Designing a nanobody against a DUF5348 domain protein

The target is a DUF5348 domain-containing protein from Pseudomonadaceae, and the sequence used here may be one domain of it. The binder is a 120-residue nanobody with three variable loops, CDR1 to CDR3.

Target sequence: MLKPGVRYLLIDLDESIPGYLLDNIYYEDGHRCGELKDGTFYYNMIDGITGEPKYPDGRAGHLDGMEIIRVGDGLRFRLEPEDA

Starting nanobody: QVQLVESGGGLVQPGGSLRLSCAASGFTLRNYAMSWVRQAPGEGFEWVSSISKIGLTEDGDSAKGRFTTSRDDAKNTLYLQMSNLQPEDTGVYYCATAKRSGMTVTYESWGQGTQVTVSS

The two are predicted to dock like this:
């Protein structure tokens, strides 16, 4: 389980950082974009013109150790705690 | 510095298929939410499809079941695979970077567009 109050950077294979988890909430660019609940990672899709969030099935992946495994192709994002 | 170049448009018969490309330079494509939009002659912009920063896709009503958005990380390129094209799909297709800003999405960069014409 991820520690409360600790930001965990979501890190792609090329070391890019699309976002972070804090208290099981996933943020991109300072905005809530998803959540981690009971080992399942949920992501809010956004309508590209209207800007309103869409949430069809919501399931985007799952937690495996310190990695988020993307639905579909199994791409692994690493989670690392952000230290001061 | 950010540049997007659409290509792959052309003339196709009804029922045909076409694959559009959107080549990105000056940034890593996978780090952006991206959208395909189109504009038919005399009409406004219509959202076609989007792909999130983590690679998940969402399609507009006109695209569901016929169009597939994908990306190739090695080529820094976004694709739109179109099938069963109809005359109503005629228009200029653009790719655009999208960024969430509060509760809205803004488009930071647009390509020049590529023309798709569906006619016999």
């Amino acid at each position: 389980m991820l520690k409360p109050g600790v930001r965990y950077l979501l890190i792609d294979l090329d070391e890019s950082i699309p976002g972070y988890l804090l208290d099981n909430i996933y943020y991109e660019d300072g905005h809530r974009c998803g959540e981690l609940k009971d080992g399942t990672f949920y992501y809010n899709m956004i309508d590209g013109i209207t800007g309103e969030p869409k949430y069809p099935d919501g399931r985007a992946g799952h937690l495996d150790g310190m990695e988020i495994i993307r639905v579909g192709d199994g791409l692994r994002f690493r989670l690392e705690p952000e230290d001061a | 510095q950010v540049q997007l170049v659409e290509s792959g448009g052309g003339l196709v018969q009804p029922g045909g298929s076409l694959r559009l490309s959107c080549a990105a330079s000056g940034f890593t494509l996978r780090n952006y939410a991206m959208s395909w939009v189109r504009q038919a002659p005399g009409e406004g912009f219509e959202w076609v499809s989007s792909i999130s920063k983590i690679g998940l896709t969402e399609d507009g009503d006109s695209a569901k079941g016929r169009f597939t958005t994908s990306r190739d990380d090695a080529k820094n390129t976004l694709y739109l695979q179109m099938s069963n094209l109809q005359p109503e799909d005629t228009g200029v297709y653009y790719c655009a970077t999208a960024k969430r800003s509060g509760m809205t999405v803004t488009y930071e960069s647009w390509g020049q567009g590529t023309q798709v014409t569906v006619s016999s």

The site spans strands and loops of the target. The strands contribute residues such as Tyr26, Glu28, His31, Tyr43 and Arg70, while the loops supply Pro18, Asp29 and the stretch from Asn44 to Gly51, among others. Numbering is sequential along each chain, with no antibody scheme applied.

Every structure and binding effect described here is a computed prediction, and none has been measured. Each trial makes two replacements in the working design, the best so far, and is compared with it. At first this is the starting nanobody, which has no reliable placement on the target.

Trial 1 makes Lys53→Arg in CDR2 and Arg100→Met in CDR3. The variant's predicted engagement with the target fades. The first replacement keeps a positive charge and the second removes one, but neither design docks convincingly, so no contact explains the decline.

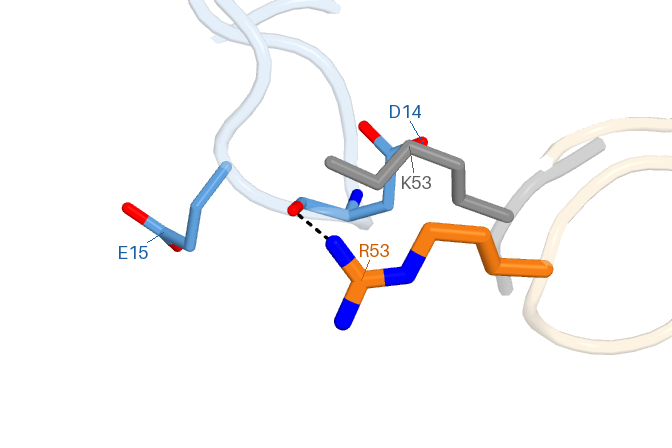
Lys53→Arg near target Asp14 and Glu15, with the old binder laid onto the new pose; close-ups show old side chains in gray, new ones in orange and target residues in blue. Throughout, dashed lines are the polar contacts of just the one model drawn; only those that persist from model to model count as bonds in the text.

Trial 2 combines Arg30→Lys in CDR1 with Tyr107→Glu in CDR3. On this prediction, the pair would make binding weaker. Trading an aromatic ring for an acid may suit this acidic target poorly, though there is still no dependable pose to check that against.

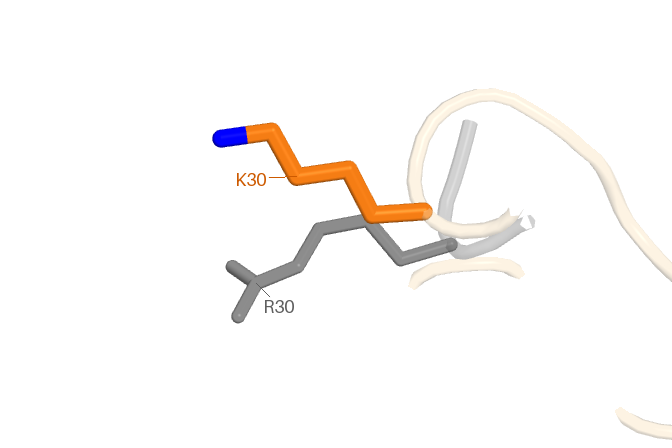
Arg30→Lys, with the old binder laid onto the new pose and no target residue close enough to draw.

Trial 3 pairs Ser52→Leu in CDR2 with Arg100→Asp. In summary, it is a predicted setback. It adds a hydrophobic side chain and reverses a charge, and the placement remains too uncertain to separate their effects. The starting nanobody is still the working design.

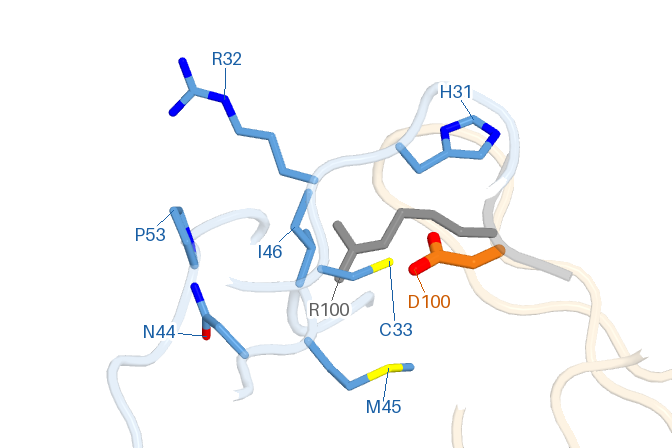
Arg100→Asp with target His31, Arg32, Cys33 and Asn44 to Ile46.

Trial 4 makes Ser52→Leu and Glu58→Gln, both in CDR2. According to the structural model, this increases binding. A credible pose appears, with Leu52 against target Tyr43 and Gln58 against target Met45. Leucine offers the ring a nonpolar surface, and glutamine probably sits beside methionine more easily than a charged glutamate does. Leu52 did not suffice in trial 3, where its partner differed, so the credit belongs to the pair. Both are carried forward.

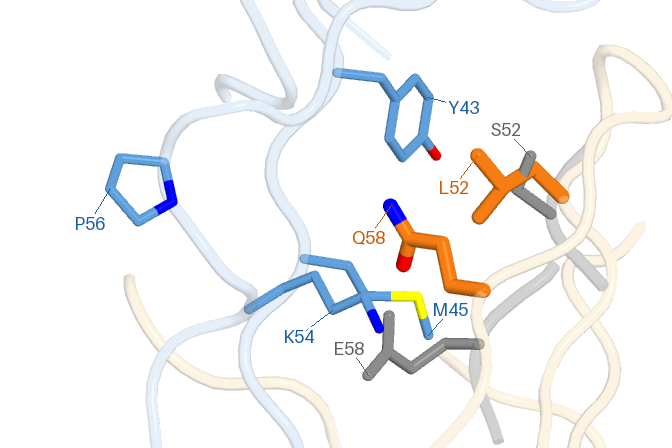
Ser52→Leu and Glu58→Gln with target Tyr43, Met45, Lys54 and Pro56.

Trial 5 brings Gly102→Tyr and Met103→Gln into CDR3. The variant's modelled engagement with the target falls sharply. Gly102 only grazes target His31, and Met103 only grazes target Ile46, yet the variant has no settled pose. Such light contacts do not explain so large a loss, which may involve the loop's shape.

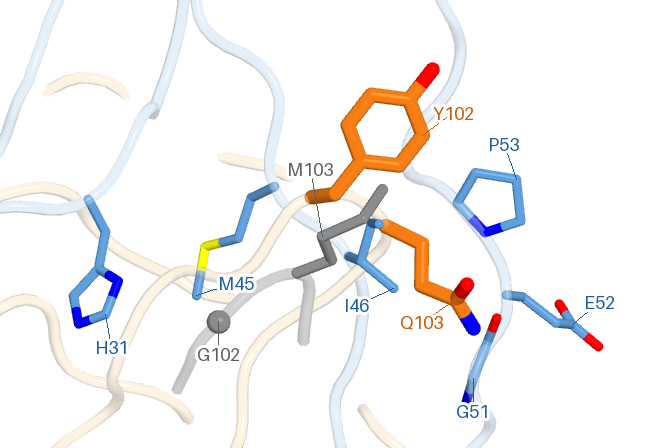
Gly102→Tyr and Met103→Gln, overlaid on the earlier pose, with target His31, Met45 and Ile46.

Trial 6 makes Leu52→Ile and Ile54→Thr in CDR2. On this prediction, binding would be much weaker. In the working design, Leu52 covers target Tyr43, while Ile54 nestles among target Pro18, Tyr43 and Phe77 and makes a backbone hydrogen bond to target Arg70. The variant cannot be placed reliably. Smaller, polar threonine plausibly fills that hydrophobic patch poorly, and isoleucine's earlier branching may alter the fit at 52.

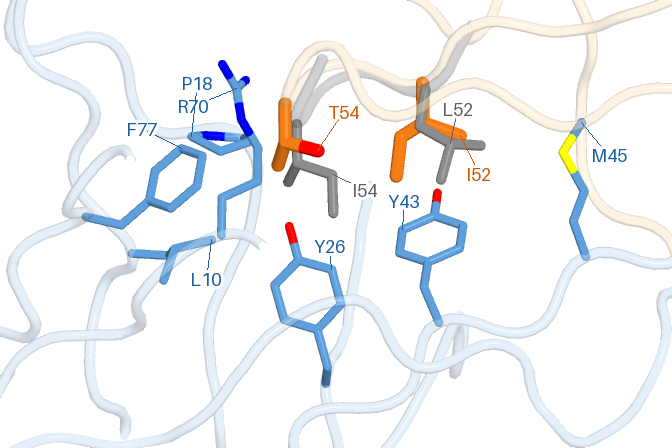
Leu52→Ile and Ile54→Thr, overlaid on the earlier pose, with target Pro18, Tyr43, Arg70 and Phe77.

Trial 7 combines Lys53→Gly with Arg100→Phe. The predicted result is a large setback. Lys53 forms a salt bridge with target Asp29, hydrogen-bonds to the backbone of target Pro18 and lies against Pro18 and Glu28. Arg100 rests on target Cys33, bonds through its own backbone to target His31 and also bonds to the backbone of target Asn44. Neither new side chain offers charge or hydrogen bonding, which may be why the pose dissolves.

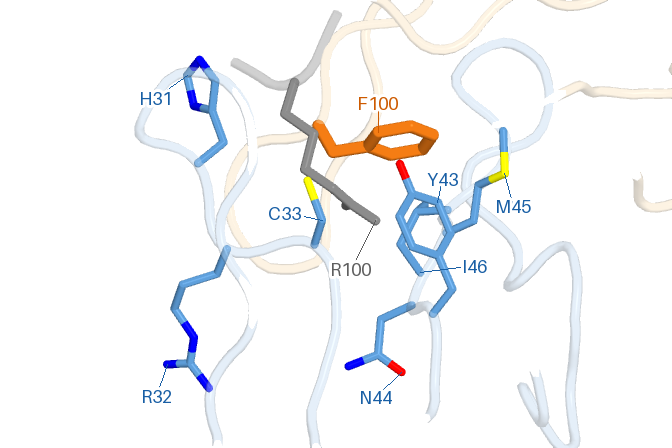
Arg100→Phe with target His31 to Cys33 and Tyr43 to Ile46.

Trial 8 makes Leu52→Gly and Met103→Thr. According to the model, binding decreases greatly, and no clear pose remains. Glycine has no side chain to lay on target Tyr43, a likely cost. Shortening Met103, which just reaches target Ile46, may also contribute.

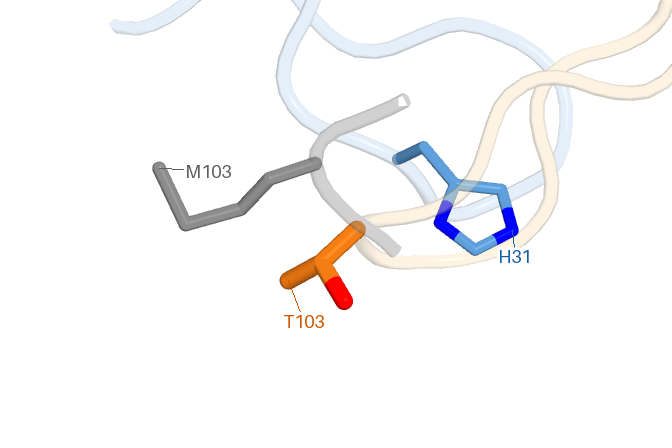
Met103→Thr near target His31, overlaid on the earlier pose.

Trial 9 pairs Ser35→Ile in CDR1 with Ile54→Tyr. Predicted engagement with the target drops steeply, and the placement becomes uncertain. Ser35 has no steady target contact, so any effect there is probably indirect. Tyrosine may be too bulky for the space Ile54 occupies among target Pro18, Tyr43 and Phe77. Together with trial 6, this suggests that both size and polarity matter at 54.

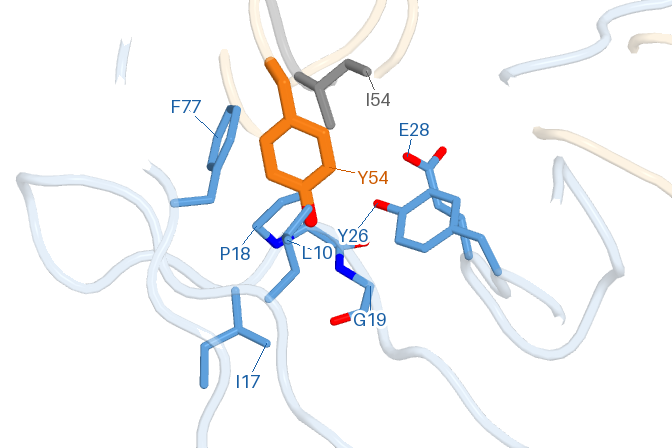
Ile54→Tyr, overlaid on the earlier pose, with target Leu10, Pro18, Tyr26 and Phe77.

Trial 10 makes Leu56→Gln in CDR2 and Val105→Ser in CDR3. On this prediction, the pair would weaken binding greatly. Leu56 lies against target Ala60, Arg70 and Val71, and Val105 against target Ile46. Making both polar probably undermines two hydrophobic contacts at once, and the variant finds no convincing pose.

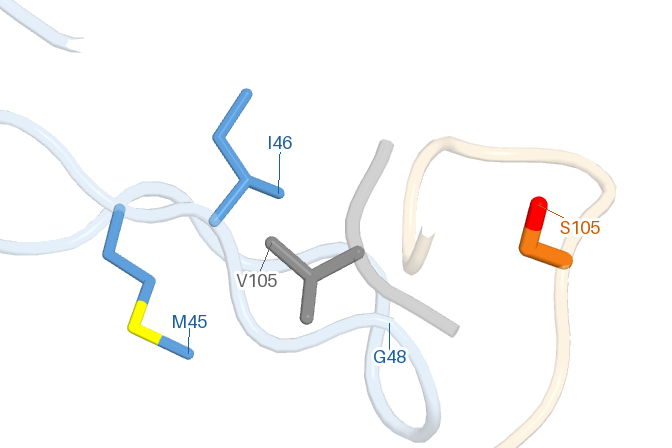
Val105→Ser, overlaid on the earlier pose, with target Met45, Ile46 and Gly48.

Trial 11 combines Ala33→Trp in CDR1 with Gly102→Tyr. In summary, it is a large predicted improvement. Ala33 has no steady target contact, whereas tryptophan's broad ring reaches target Ile46. Tyr102 merely brushes target His31, as glycine did. Elsewhere, binder Gln58 gains a hydrogen bond to the backbone of target Asn44, and binder Arg100 loses its own. The new hydrophobic contact makes Trp33 the likelier source of the gain, but no variant isolates it. Both replacements join the working design.

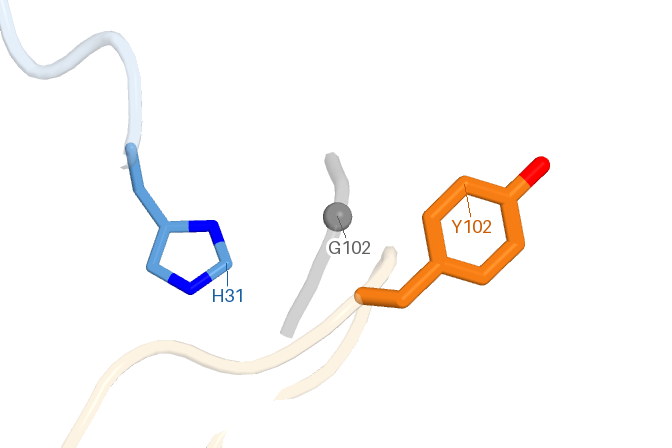
Gly102→Tyr beside target His31.

Trial 12 makes Gln58→Val and Val105→Lys. According to the structural model, binding decreases sharply, with no dependable pose left. Valine cannot supply Gln58's side-chain hydrogen bonding at target Asn44 and has less reach toward target Met45. Val105 now sits against target Gly48, where a long, charged lysine may fit badly.

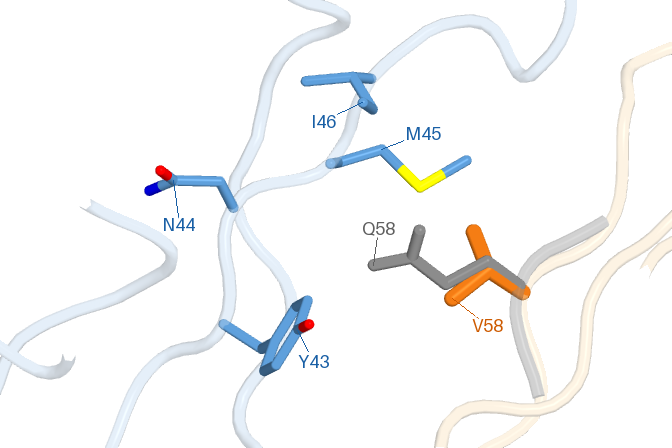
Gln58→Val, overlaid on the earlier pose, with target Tyr43 to Ile46.

Trial 13 changes two CDR3 neighbors, Arg100→Ser and Ser101→His. The variant's computed engagement with the target fades markedly, and its pose is unresolved. Arg100 now lies along target His31 and Ile46, keeping its backbone bond to His31. Serine could make that bond but lacks the length for the packing. Histidine also adds bulk where Ser101 only skims target His31.

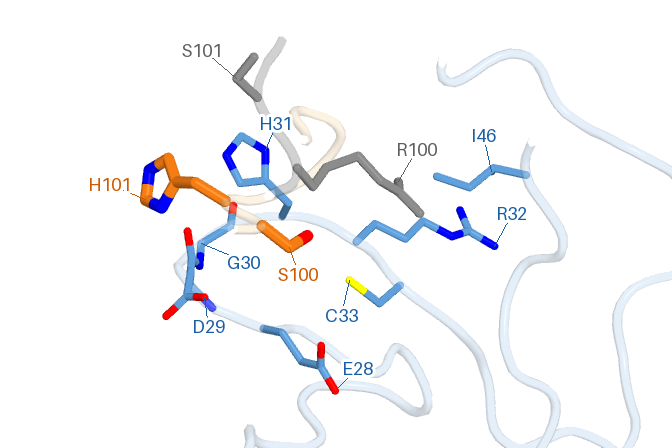
Arg100→Ser and Ser101→His, overlaid on the earlier pose, with target Glu28 to Cys33 and Ile46.

Trial 14 makes Leu52→Phe and Leu56→Val. On this prediction, binding would be far weaker. Both positions stay hydrophobic, yet the variant has no firm placement, which suggests that shape matters too. Phenylalanine may crowd target Tyr43, and valine may fall short of target Ala60, Arg70 and Val71.

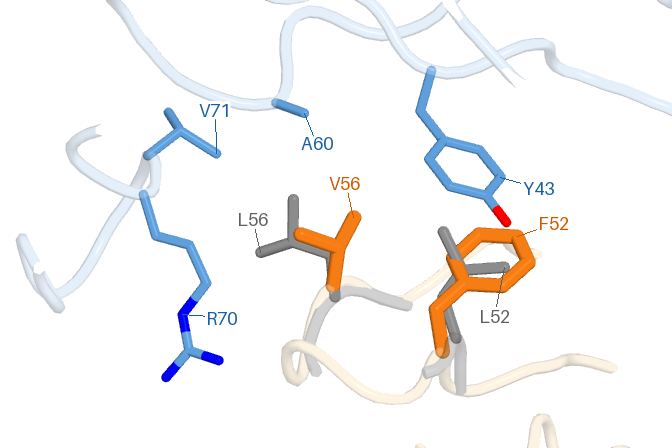
Leu52→Phe and Leu56→Val, overlaid on the earlier pose, with target Tyr43, Ala60, Arg70 and Val71.

Trial 15 pairs Leu52→Met with Lys53→Pro. It amounts to a large predicted setback, without a trustworthy pose. Methionine could in principle still cover target Tyr43. Proline, however, cannot reproduce Lys53's bonds to target Asp29 and Pro18, and it constrains the CDR2 backbone, so it is the stronger suspect.

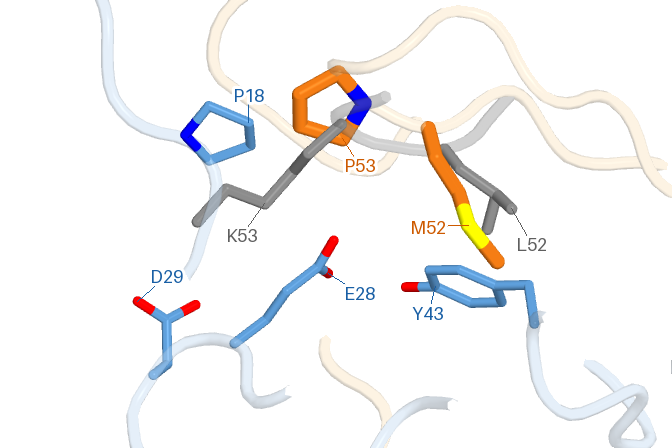
Leu52→Met and Lys53→Pro, overlaid on the earlier pose, with target Pro18, Glu28, Asp29 and Tyr43.

Trial 16 makes Leu52→Gly and Ser101→Thr. According to the model, this greatly decreases binding and leaves the placement in doubt. As in trial 8, the leucine that covers target Tyr43 is gone. Threonine adds just a methyl group near target His31, and its share of the loss is unclear.

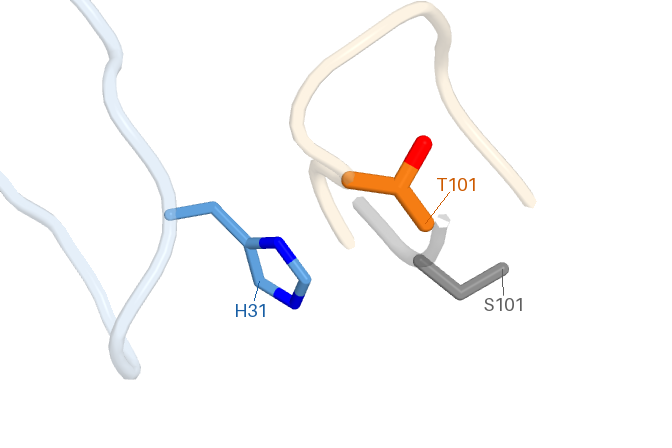
Ser101→Thr near target His31, overlaid on the earlier pose.

Trial 17 combines Leu52→Ser, a return to the starting residue, with Arg100→Lys. Modelled engagement with the target falls steeply, and no reliable pose survives. Serine offers little surface to target Tyr43. Lysine keeps the charge but lacks arginine's flat guanidinium group, which may matter beside target His31. Either change could be responsible.

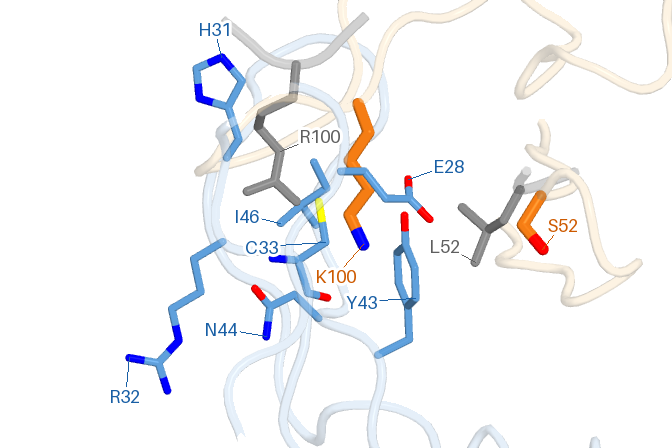
Leu52→Ser and Arg100→Lys with target His31, Tyr43, Asn44 and Ile46.

Trial 18 makes Asn31→Asp in CDR1 and Ser101→Thr. On this prediction, binding would be much weaker. The pose shifts: Asp31 loses asparagine's faint contact with target Asp14 and Ser16, perhaps through charge repulsion, while Thr101 leaves target His31 and hydrogen-bonds to target Tyr43. Binder Trp47 comes off target Met45, binder Asp61 loses its salt bridge with target Lys54, and binder Arg100 loses its backbone bond to target His31. The new bond apparently cannot make up for these losses.

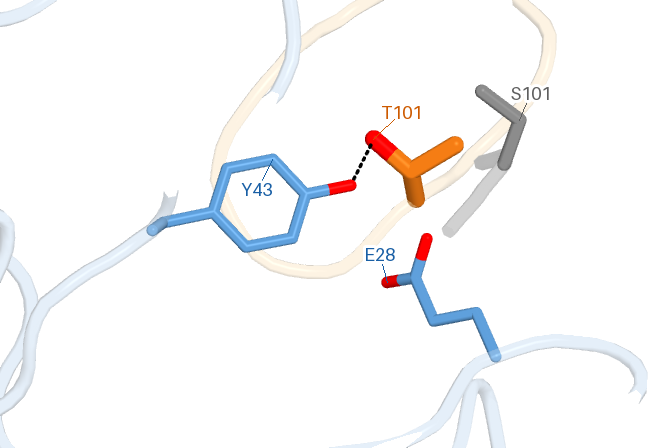
Ser101→Thr with target Glu28 and Tyr43, the old binder laid onto the new pose.

Trial 19 pairs Ser101→Thr with Tyr102→Gly. The predicted result is a large setback, with no clear pose. Both old residues only brush target His31, so the contacts do not explain it. Tyr102 may help shape CDR3, but every variant carrying Thr101 fares badly, so this trial cannot establish the tyrosine's value.

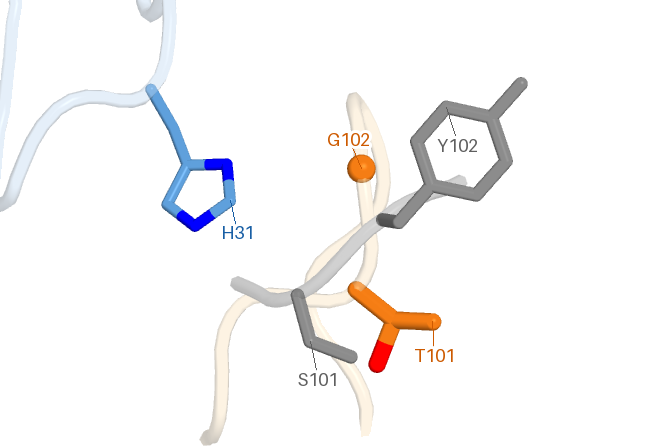
Ser101→Thr and Tyr102→Gly near target His31.

The best design overall is that of trial 11, carrying Ala33→Trp, Ser52→Leu, Glu58→Gln and Gly102→Tyr. It is predicted to bind far better than the start, although confidence in its interface is only moderate.

Final nanobody: QVQLVESGGGLVQPGGSLRLSCAASGFTLRNYWMSWVRQAPGEGFEWVSSILKIGLTQDGDSAKGRFTTSRDDAKNTLYLQMSNLQPEDTGVYYCATAKRSYMTVTYESWGQGTQVTVSS

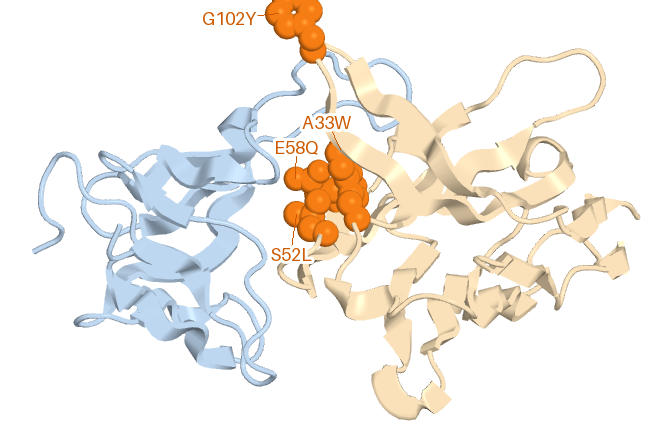
The final complex, with the target in pale blue, the binder in pale orange and side chains that differ from the start as orange spheres.

The predictions favor a binder that covers the target's Met45 to Ile49 loop with hydrophobic and aromatic side chains. Binder Trp33 meets Ile46, Val105 meets Gly48, and Tyr107 lies on Ile49 while bonding to the Gly48 backbone. The framework, unchanged throughout, helps through Trp47 along the loop and Val37 on Ile49. In CDR2, the predictions favor medium-sized aliphatic residues: Leu52 on target Tyr43, Ile54 on target Pro18 and Tyr43, and Leu56 on target Ala60, Arg70 and Val71.

Around this core, the favored polar residues each have a partner. Binder Lys53 pairs with target Asp29, binder Arg30 with target Asp12, and binder Asp61 with target Lys54. Neutral Gln58 bonds to the target's Asn44 backbone, and the long Arg100 lies along target His31 and Ile46.

The predictions argue against shrinking, enlarging or adding polarity to the CDR2 aliphatic residues, replacing Lys53 or Arg100, putting a polar residue at binder position 105, adding bulk at 101, or placing an acid near target Asp14. Because every replacement comes with a partner, these preferences are inferences from pairs and are less certain for any single position.